# Reading a Nanobody Interface, Mutation by Mutation

## The covered surface

The target is a DUF1488 family protein, and the binder is a nanobody. The nanobody covers a mixed surface. Strands supply oily residues such as target Ile30 and Val42, alongside polar Ser32 and positively charged Arg28. Loops add Glu22, Glu24 and Thr25 on one side, and the stretch from Ser36 to Thr39 on another.

Target sequence: MIQTFEQTIDGQPLRFCASLGEGETKHRVIISRMDSAETLVVFDAAGLLGALKADMAPPDQLIADAIRKAVDEGLIERALDTGAIQNATL

Starting binder sequence: EVQLQASGGGLVQAGGSLRLSCAASGSIFELLLTAWYRQSPGKERELVAKSMGGSTMYADSVKGRFTISNDAAKNTVDLQMNSLKPEDTAVYYCNAAAYIYGDDGSYAERVWGQGTQVTVSS

Predicted starting complex, target first:
């Protein structure tokens, strides 16, 4: 399941996509640019309890929460500026 | 040390098929986002196929002919190339966002594979 979103960065509207992992990574959210394979942010659950709570959450809500946090905390801009994947916690 | 190794390239006649494979080695325990790129002489590297969360995206020039697939249990990503054309001639590179097992915990980083040459003769 993929959600797309837009964020203006340095005056340019850029498009991104976010998705849950599969199998063992189903509680992780991956954010990348829409037009490339460049992964920018990876969210993971906070420990075993966090993983259990994430497994019970609706997938769309988990992805939406990750997008909101990535935008609010400037993680996408930091990933673009540093060239490194930003690892974060849900 | 984390590495990706692409294999399966070679010489093939136009209309033929090849299957490229990319295997992870080292401390990688999961591939999160996988992709194939290609680069022809004198041109910039271009995205061919991307797999993310069970969804796939393809360059228009290969859509319907190429198929990316992942095997999360084996940490491999493959590219099936059918109906090959001379313009598909290039060095093909695999790329992934990989979740890596480190001493201080796991983290995600981008990893590139070494390329494999594909040559399609007319």
């Amino acid at each position: 399941m993929i959600q797309t979103f837009e964020q203006t960065i340095d005056g340019q509207p850029l498009r991104f996509c976010a998705s849950l992992g599969e199998g063992e990574t189903k509680h992780r959210v991956i954010i990348s640019r829409m037009d490339s394979a460049e992964t920018l942010v990876v969210f993971d659950a906070a420990g075993l309890l966090g993983a259990l709570k994430a497994d019970m959450a609706p997938p769309d809500q988990l992805i939406a929460d990750a997008i909101r946090k990535a935008v609010d905390e400037g993680l996408i801009e930091r990933a673009l500026d540093t060239g490194a994947i930003q690892n974060a916690t849900l | 040390e984390v590495q990706l190794q692409a294999s399966g390239g070679g010489l093939v006649q136009a209309g033929g098929s090849l299957r490229l494979s990319c295997a992870a080695s080292g401390s990688i325990f999961e591939l999160l986002l996988t992709a194939w790129y290609r680069q022809s002489p004198g041109k910039e590297r271009e995205l061919v196929a991307k797999s993310m969360g069970g969804s796939t995206m393809y360059a228009d020039s290969v859509k319907g002919r190429f198929t990316i697939s992942n095997d999360a249990a084996k940490n491999t990503v493959d590219l099936q190339m059918n109906s090959l054309k001379p313009e598909d001639t290039a060095v093909y590179y695999c790329n992934a966002a990989a979740y890596i097992y480190g001493d201080d915990g796991s983290y995600a980083e981008r990893v590139w594979g070494q390329g494999t040459q594909v040559t399609v003769s007319s």

Every structure and every outcome described here is a model's prediction, not a laboratory result. Binder residues are numbered sequentially along the chain shown, not by an antibody scheme.

In the starting model, binder Leu32 lies against target Thr25, Ile30 and Val42, while Leu33 and Tyr37 meet Ala37. The Lys50 side chain hydrogen-bonds to Ser32 and to the backbone of Arg33 and Ser36. In the third loop, Tyr99 meets Arg28 and Val42, and Arg110 pairs with Glu38. Each round below changes the best design so far, called the baseline.

## The tip of the first loop

The first round assesses leucine 31 to phenylalanine; the binder is predicted to outperform the baseline, and the mutation is kept. Leu31 has no steady contact with the target, and Phe31 only grazes Thr25. Its neighbour Leu32 now also rests against Arg28. The larger aromatic side chain may help slightly at the edge, but these contacts explain the gain only in part.

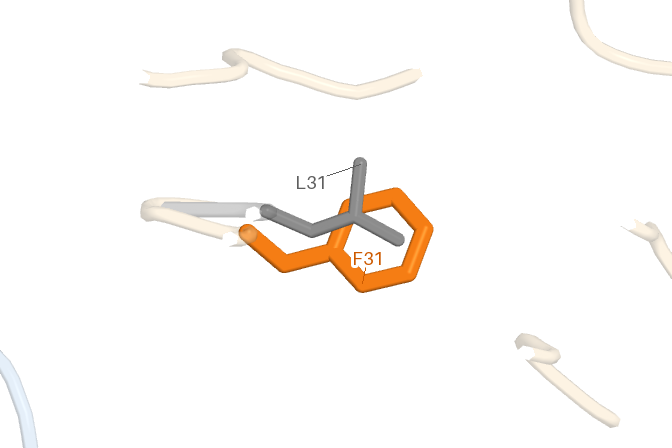
Leucine 31 to phenylalanine, with the old side chain in gray and the new one in orange; no target residue, which would be blue, is close enough to be drawn. Here and below, any dashes link polar atoms that lie close in one sampled model; the text counts only contacts that most of the models share.

## The polar edge: Glu22, Glu24 and Arg28

With tyrosine 101 to lysine in the sequence, predicted affinity is much lower, so the baseline stands. Tyr101, in the third loop, makes light contact with target Glu24 and Arg28. With Lys101 the model no longer settles on a confident arrangement, so no new contacts can be read. Losing the aromatic ring is a likely part of the problem.

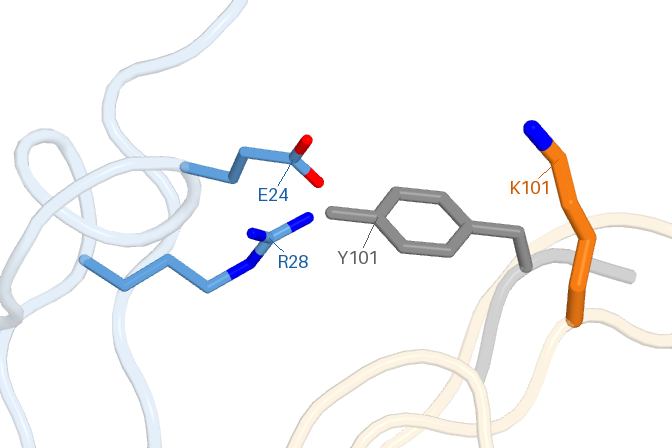
Tyrosine 101 to lysine, shown with target Glu24 and Arg28.

Next comes the mutation glycine 53 to phenylalanine, and the binding call is a prediction of much weaker binding than the baseline, which is retained. Gly53 sits in the second loop, lightly touching target Met1, Ser19, Leu20 and Glu22. Phe53 leaves the complex without a trustworthy pose. A bulky ring probably does not suit a spot where glycine has no side chain at all.

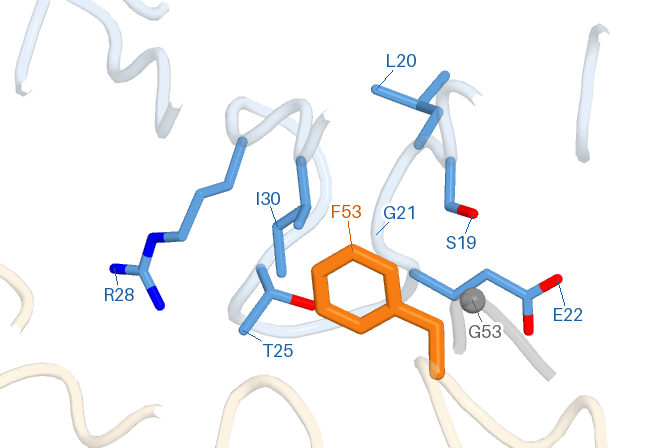
Glycine 53 to phenylalanine, shown with target residues including Ser19, Leu20, Glu22 and Arg28.

## The loop from Ala37 to Thr39

For arginine 110 to tyrosine, the model expects binding to fall sharply, and the mutation is dropped. In the baseline, Arg110 lies against target Glu38 and Ile85, and its side chain hydrogen-bonds to the backbone of Thr39 and Gly83. None of this can be confirmed for Tyr110, whose placement is uncertain. A stiff aromatic ring may be a poor stand-in for a long, flexible polar chain.

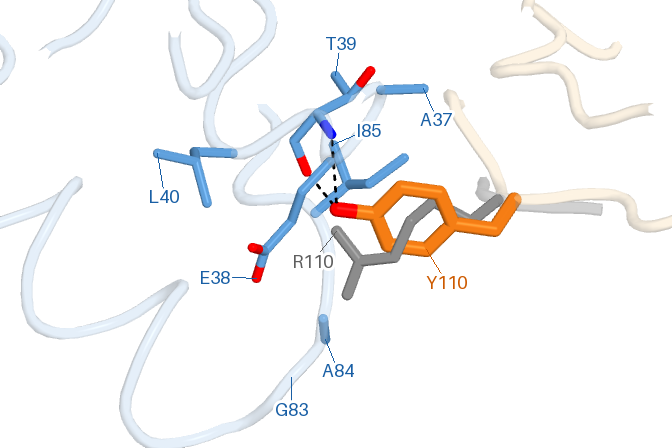
Arginine 110 to tyrosine, shown with target residues including Glu38, Thr39, Gly83 and Ile85.

When leucine 33 to tyrosine is introduced into the baseline, predicted binding to the target declines steeply; the baseline is unchanged. Leu33, in the first loop, packs against target Ala37, a small oily contact. Tyr33 yields no reliable pose. The likely cause is that tyrosine brings a larger ring and a polar hydroxyl to a place that suits a compact, oily side chain.

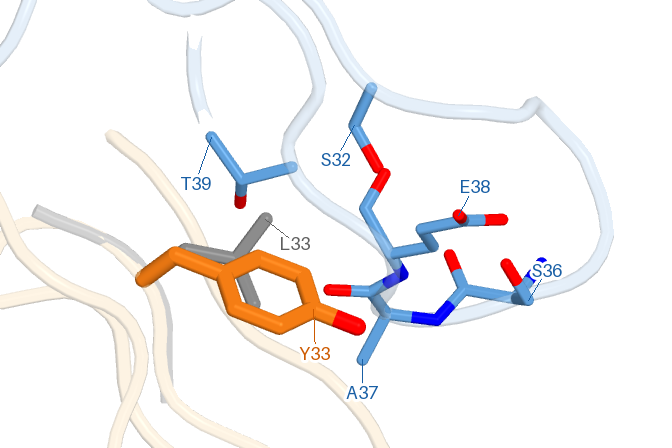
Leucine 33 to tyrosine, with the variant laid onto the earlier design's pose, near target Ser36, Ala37, Glu38 and Thr39.

## Around Glu24 and Arg28

Swapped into the baseline, the tyrosine 101 to asparagine change is predicted to impair binding, though less severely than lysine did at this position. It is not kept. Asn101 loses the light touches on target Glu24 and Arg28 and gains no steady contact. Both replacements remove the ring; lysine also adds a positive charge near Arg28, which may account for its larger drop.

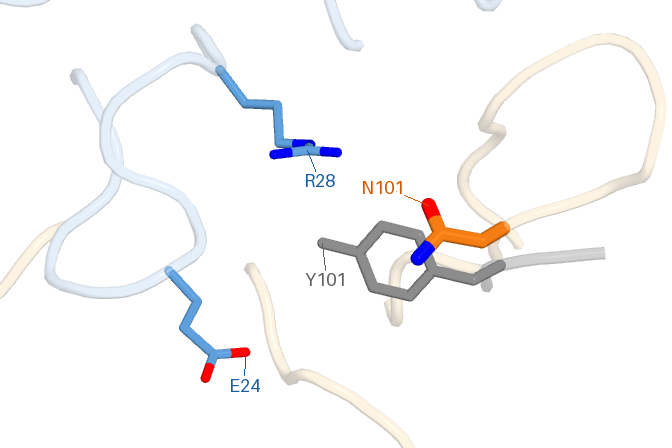
Tyrosine 101 to asparagine, shown with target Glu24 and Arg28.

The next round assesses glutamate 30 to aspartate; the binder is predicted to outperform the baseline and replaces it. Glu30, in the first loop, touches target Thr25 but also holds its negative charge close to that of Glu24. Asp30 keeps the Thr25 contact without crowding Glu24, while Lys50 loses its packing on Ser36. The shorter acid probably eases a repulsion between like charges.

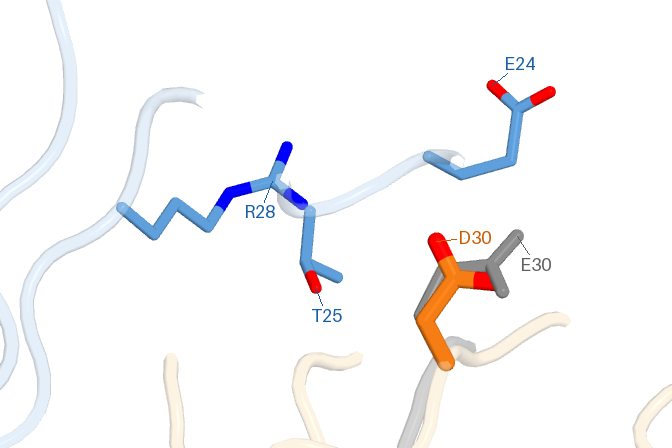
Glutamate 30 to aspartate, shown with target Glu24, Thr25 and Arg28.

With tyrosine 99 to valine in the sequence, predicted affinity is higher, and the mutation is carried forward. Tyr99 packs against target Arg28 and Val42; Val99 keeps only Arg28. Elsewhere, binder Ser106 gains a hydrogen bond to Arg28, and Asp30 now rests against Glu24. The smaller side chain may leave room for these neighbours to adjust, so a lost contact need not mean a worse interface.

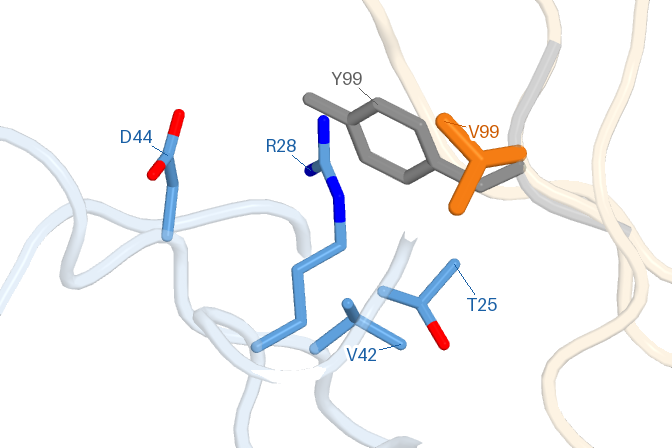
Tyrosine 99 to valine, shown with target Thr25, Arg28, Val42 and Asp44.

## The second loop and its neighbours

Two mutations arrive together, glycine 53 to tyrosine and glycine 54 to lysine, and the binding call is a prediction of far weaker binding than the baseline, which stays in place. Gly53 only brushes the target, while the backbone of Gly54 hydrogen-bonds to Glu22. Neither new residue has a dependable position. Bulk at 53 is a plausible culprit, since phenylalanine failed there alone, but the share due to Lys54 is unknown.

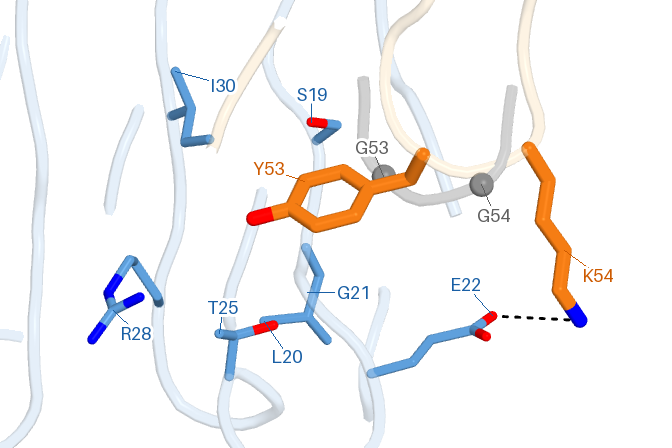
Glycine 53 to tyrosine and glycine 54 to lysine, shown with target residues including Ser19, Leu20, Glu22 and Arg28.

For leucine 32 to valine combined with leucine 33 to proline, the model expects binding to fall heavily, so neither is kept. Leu32 spans target Thr25, Arg28, Ile30 and Val42, while Leu33 meets Ala37. The variant has no confident pose. Valine is shorter than leucine and proline stiffens the backbone; either could contribute, and this pair cannot separate them.

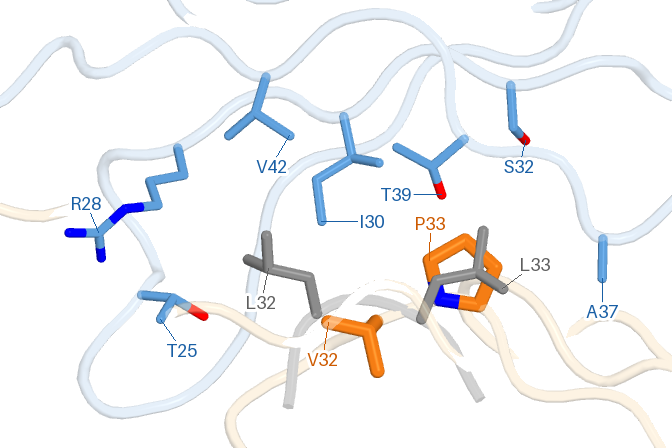
Leucine 32 to valine and leucine 33 to proline, shown with target residues including Thr25, Arg28, Ile30, Ala37 and Val42.

When serine 55 to glycine is introduced into the baseline, predicted binding holds about steady, and the baseline is left as it was. Ser55 packs on target Ile2, which Gly55 meets only faintly. Nearby, Met52 gives up contacts with Ser19, Ile30 and Ser32, while the backbone of Gly53 gains a hydrogen bond to Ser19. These shifts may roughly offset one another.

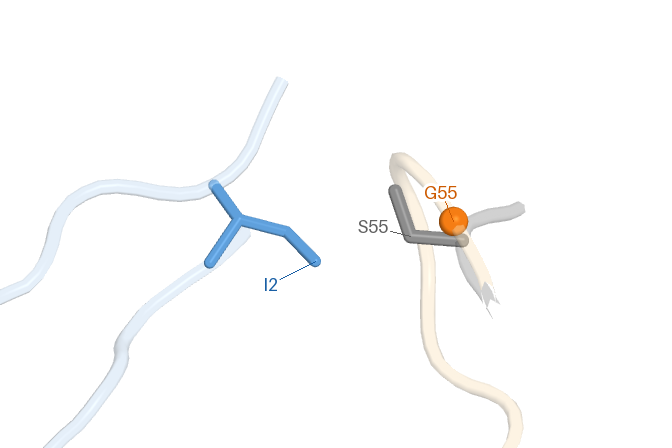
Serine 55 to glycine, shown with target Ile2.

## Beneath the first loop, and across to Arg28

Swapped into the baseline, the alanine 35 to methionine change is predicted to impair binding severely, and it is rejected. Ala35 barely meets target Ala37, whereas Met35 packs firmly on it. Yet Leu33 loses Ala37, Ala108 loses Ile85, and Arg110 loses its salt bridge with Glu38. The longer side chain probably pushes its neighbours out of place, costing more than it adds.

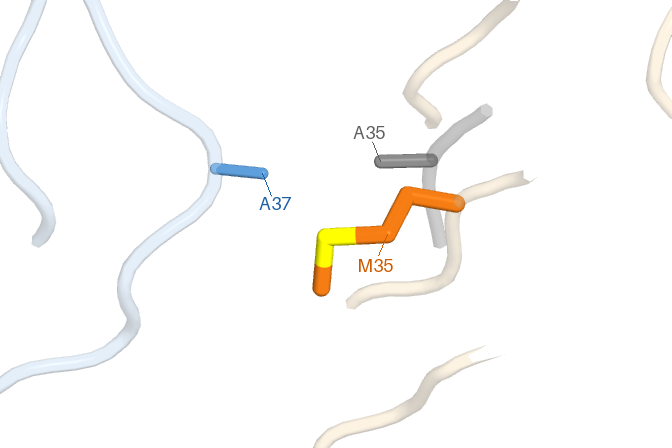
Alanine 35 to methionine, shown with target Ala37.

The next round assesses lysine 50 to asparagine together with serine 106 to tryptophan; the binder is predicted to underperform the baseline by a wide margin, so both are discarded. Lys50 anchors target Ser32 and the backbone of Arg33 and Ser36, and Ser106 hydrogen-bonds to Arg28. No confident pose shows what replaces these bonds. Asparagine is shorter and uncharged, a plausible weakness, but the tryptophan may matter as much.

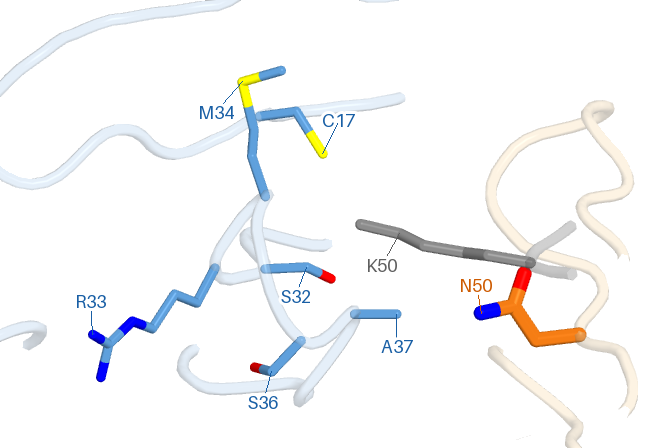
Lysine 50 to asparagine, shown with target residues including Ser32, Arg33, Ser36 and Ala37.

With valine 99 to tyrosine and aspartate 104 to proline both in the sequence, predicted affinity is much lower, and the baseline remains. The first mutation restores the original residue in place of Val99, which packs on target Arg28; Asp104 has no steady contact. The new pose is unreliable. Since tyrosine 99 was tolerated earlier, the rigid proline may add to the damage, though this pair cannot prove it.

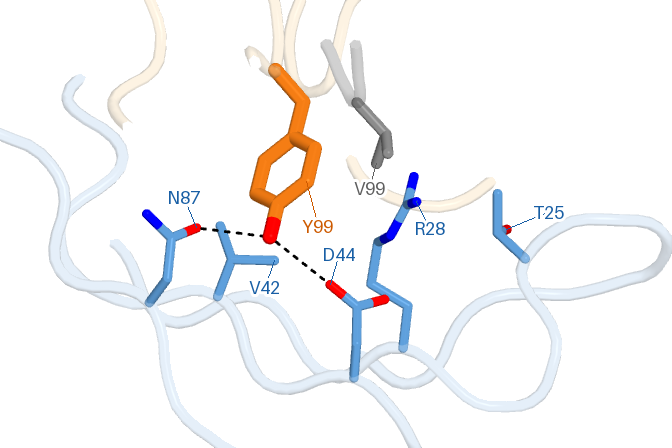
Valine 99 to tyrosine, shown with target Thr25, Arg28, Val42, Asp44 and Asn87.

## Glu38, Thr39 and the oily centre

Next come isoleucine 28 to serine and arginine 110 to glutamine, and the binding call is a predicted improvement on the baseline; both are carried forward. Residue 28 has no steady target contact before or after. Arg110 gives up its salt bridge with Glu38, its packing on Ile85 and its bond to Gly83. The Gln110 side chain instead hydrogen-bonds to Thr39 and to the backbone of Ala37 and Thr39. Glutamine's uncharged polar group suits such bonds, but the gain cannot be assigned to either mutation.

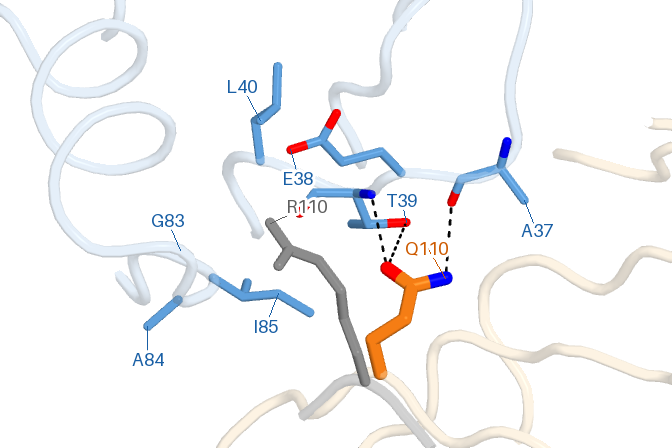
Arginine 110 to glutamine, shown with target residues including Ala37, Glu38, Thr39, Gly83 and Ile85.

For leucine 32 to aspartate combined with asparagine 95 to glutamine, the model expects binding to fall drastically, and neither is adopted. Leu32 covers target Thr25, Arg28, Ile30 and Val42, while Asn95 merely grazes Ala37. The variant has no settled pose. A negative charge facing oily Ile30 and Val42 is a likely liability, although the change at 95 could also contribute.

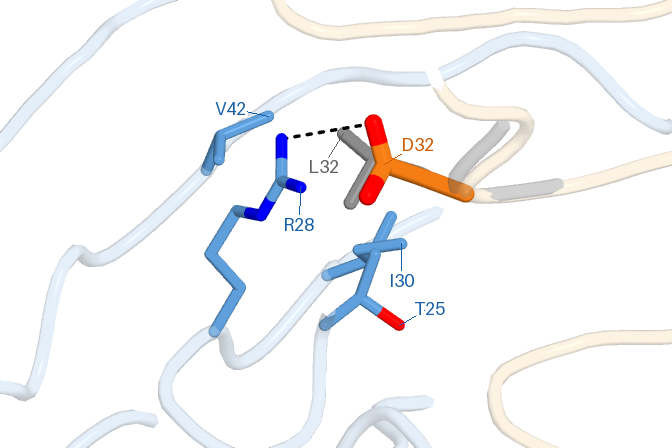
Leucine 32 to aspartate, shown with target Thr25, Arg28, Ile30 and Val42.

The overall best is therefore the design carrying Ser28, Asp30, Phe31, Val99 and Gln110, with predicted binding far better than the start.

Final binder sequence: EVQLQASGGGLVQAGGSLRLSCAASGSSFDFLLTAWYRQSPGKERELVAKSMGGSTMYADSVKGRFTISNDAAKNTVDLQMNSLKPEDTAVYYCNAAAVIYGDDGSYAEQVWGQGTQVTVSS

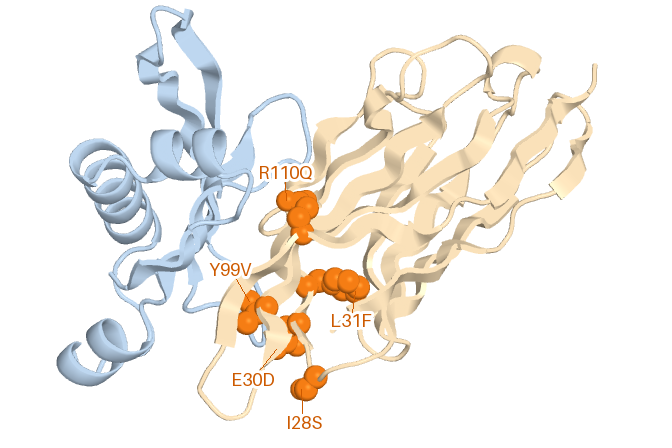
The whole final complex, with the target in pale blue, the binder in pale orange and the side chains that differ from the start as orange spheres.

## What this surface asks of a binder

The predictions favor an oily core from the first loop: leucine at 32 across target Thr25, Arg28, Ile30 and Val42, and leucine at 33 against Ala37. Tyrosine at 33 fails alone; the other replacements at these two positions were tested only in pairs. Position 35 favors small alanine over methionine. At the edge, phenylalanine at 31 and the shorter acid, aspartate, at 30 are preferred.

In the second loop, the predictions favor keeping Lys50 for its hydrogen bonds, though its replacement was never tested alone. Glycine suits 53, where large aromatic rings are best avoided, while 55 accepts serine or glycine. Met52 supplies broad contact but was never mutated.

In the third loop, valine at 99 is favored over tyrosine, and tyrosine at 101 over lysine or asparagine. Position 110 appears to want a flexible polar side chain rather than tyrosine, with glutamine's advantage over arginine still tied to the change at 28. Above all, the predictions favor judging a mutation by what its neighbours keep, not only by the contacts it makes itself.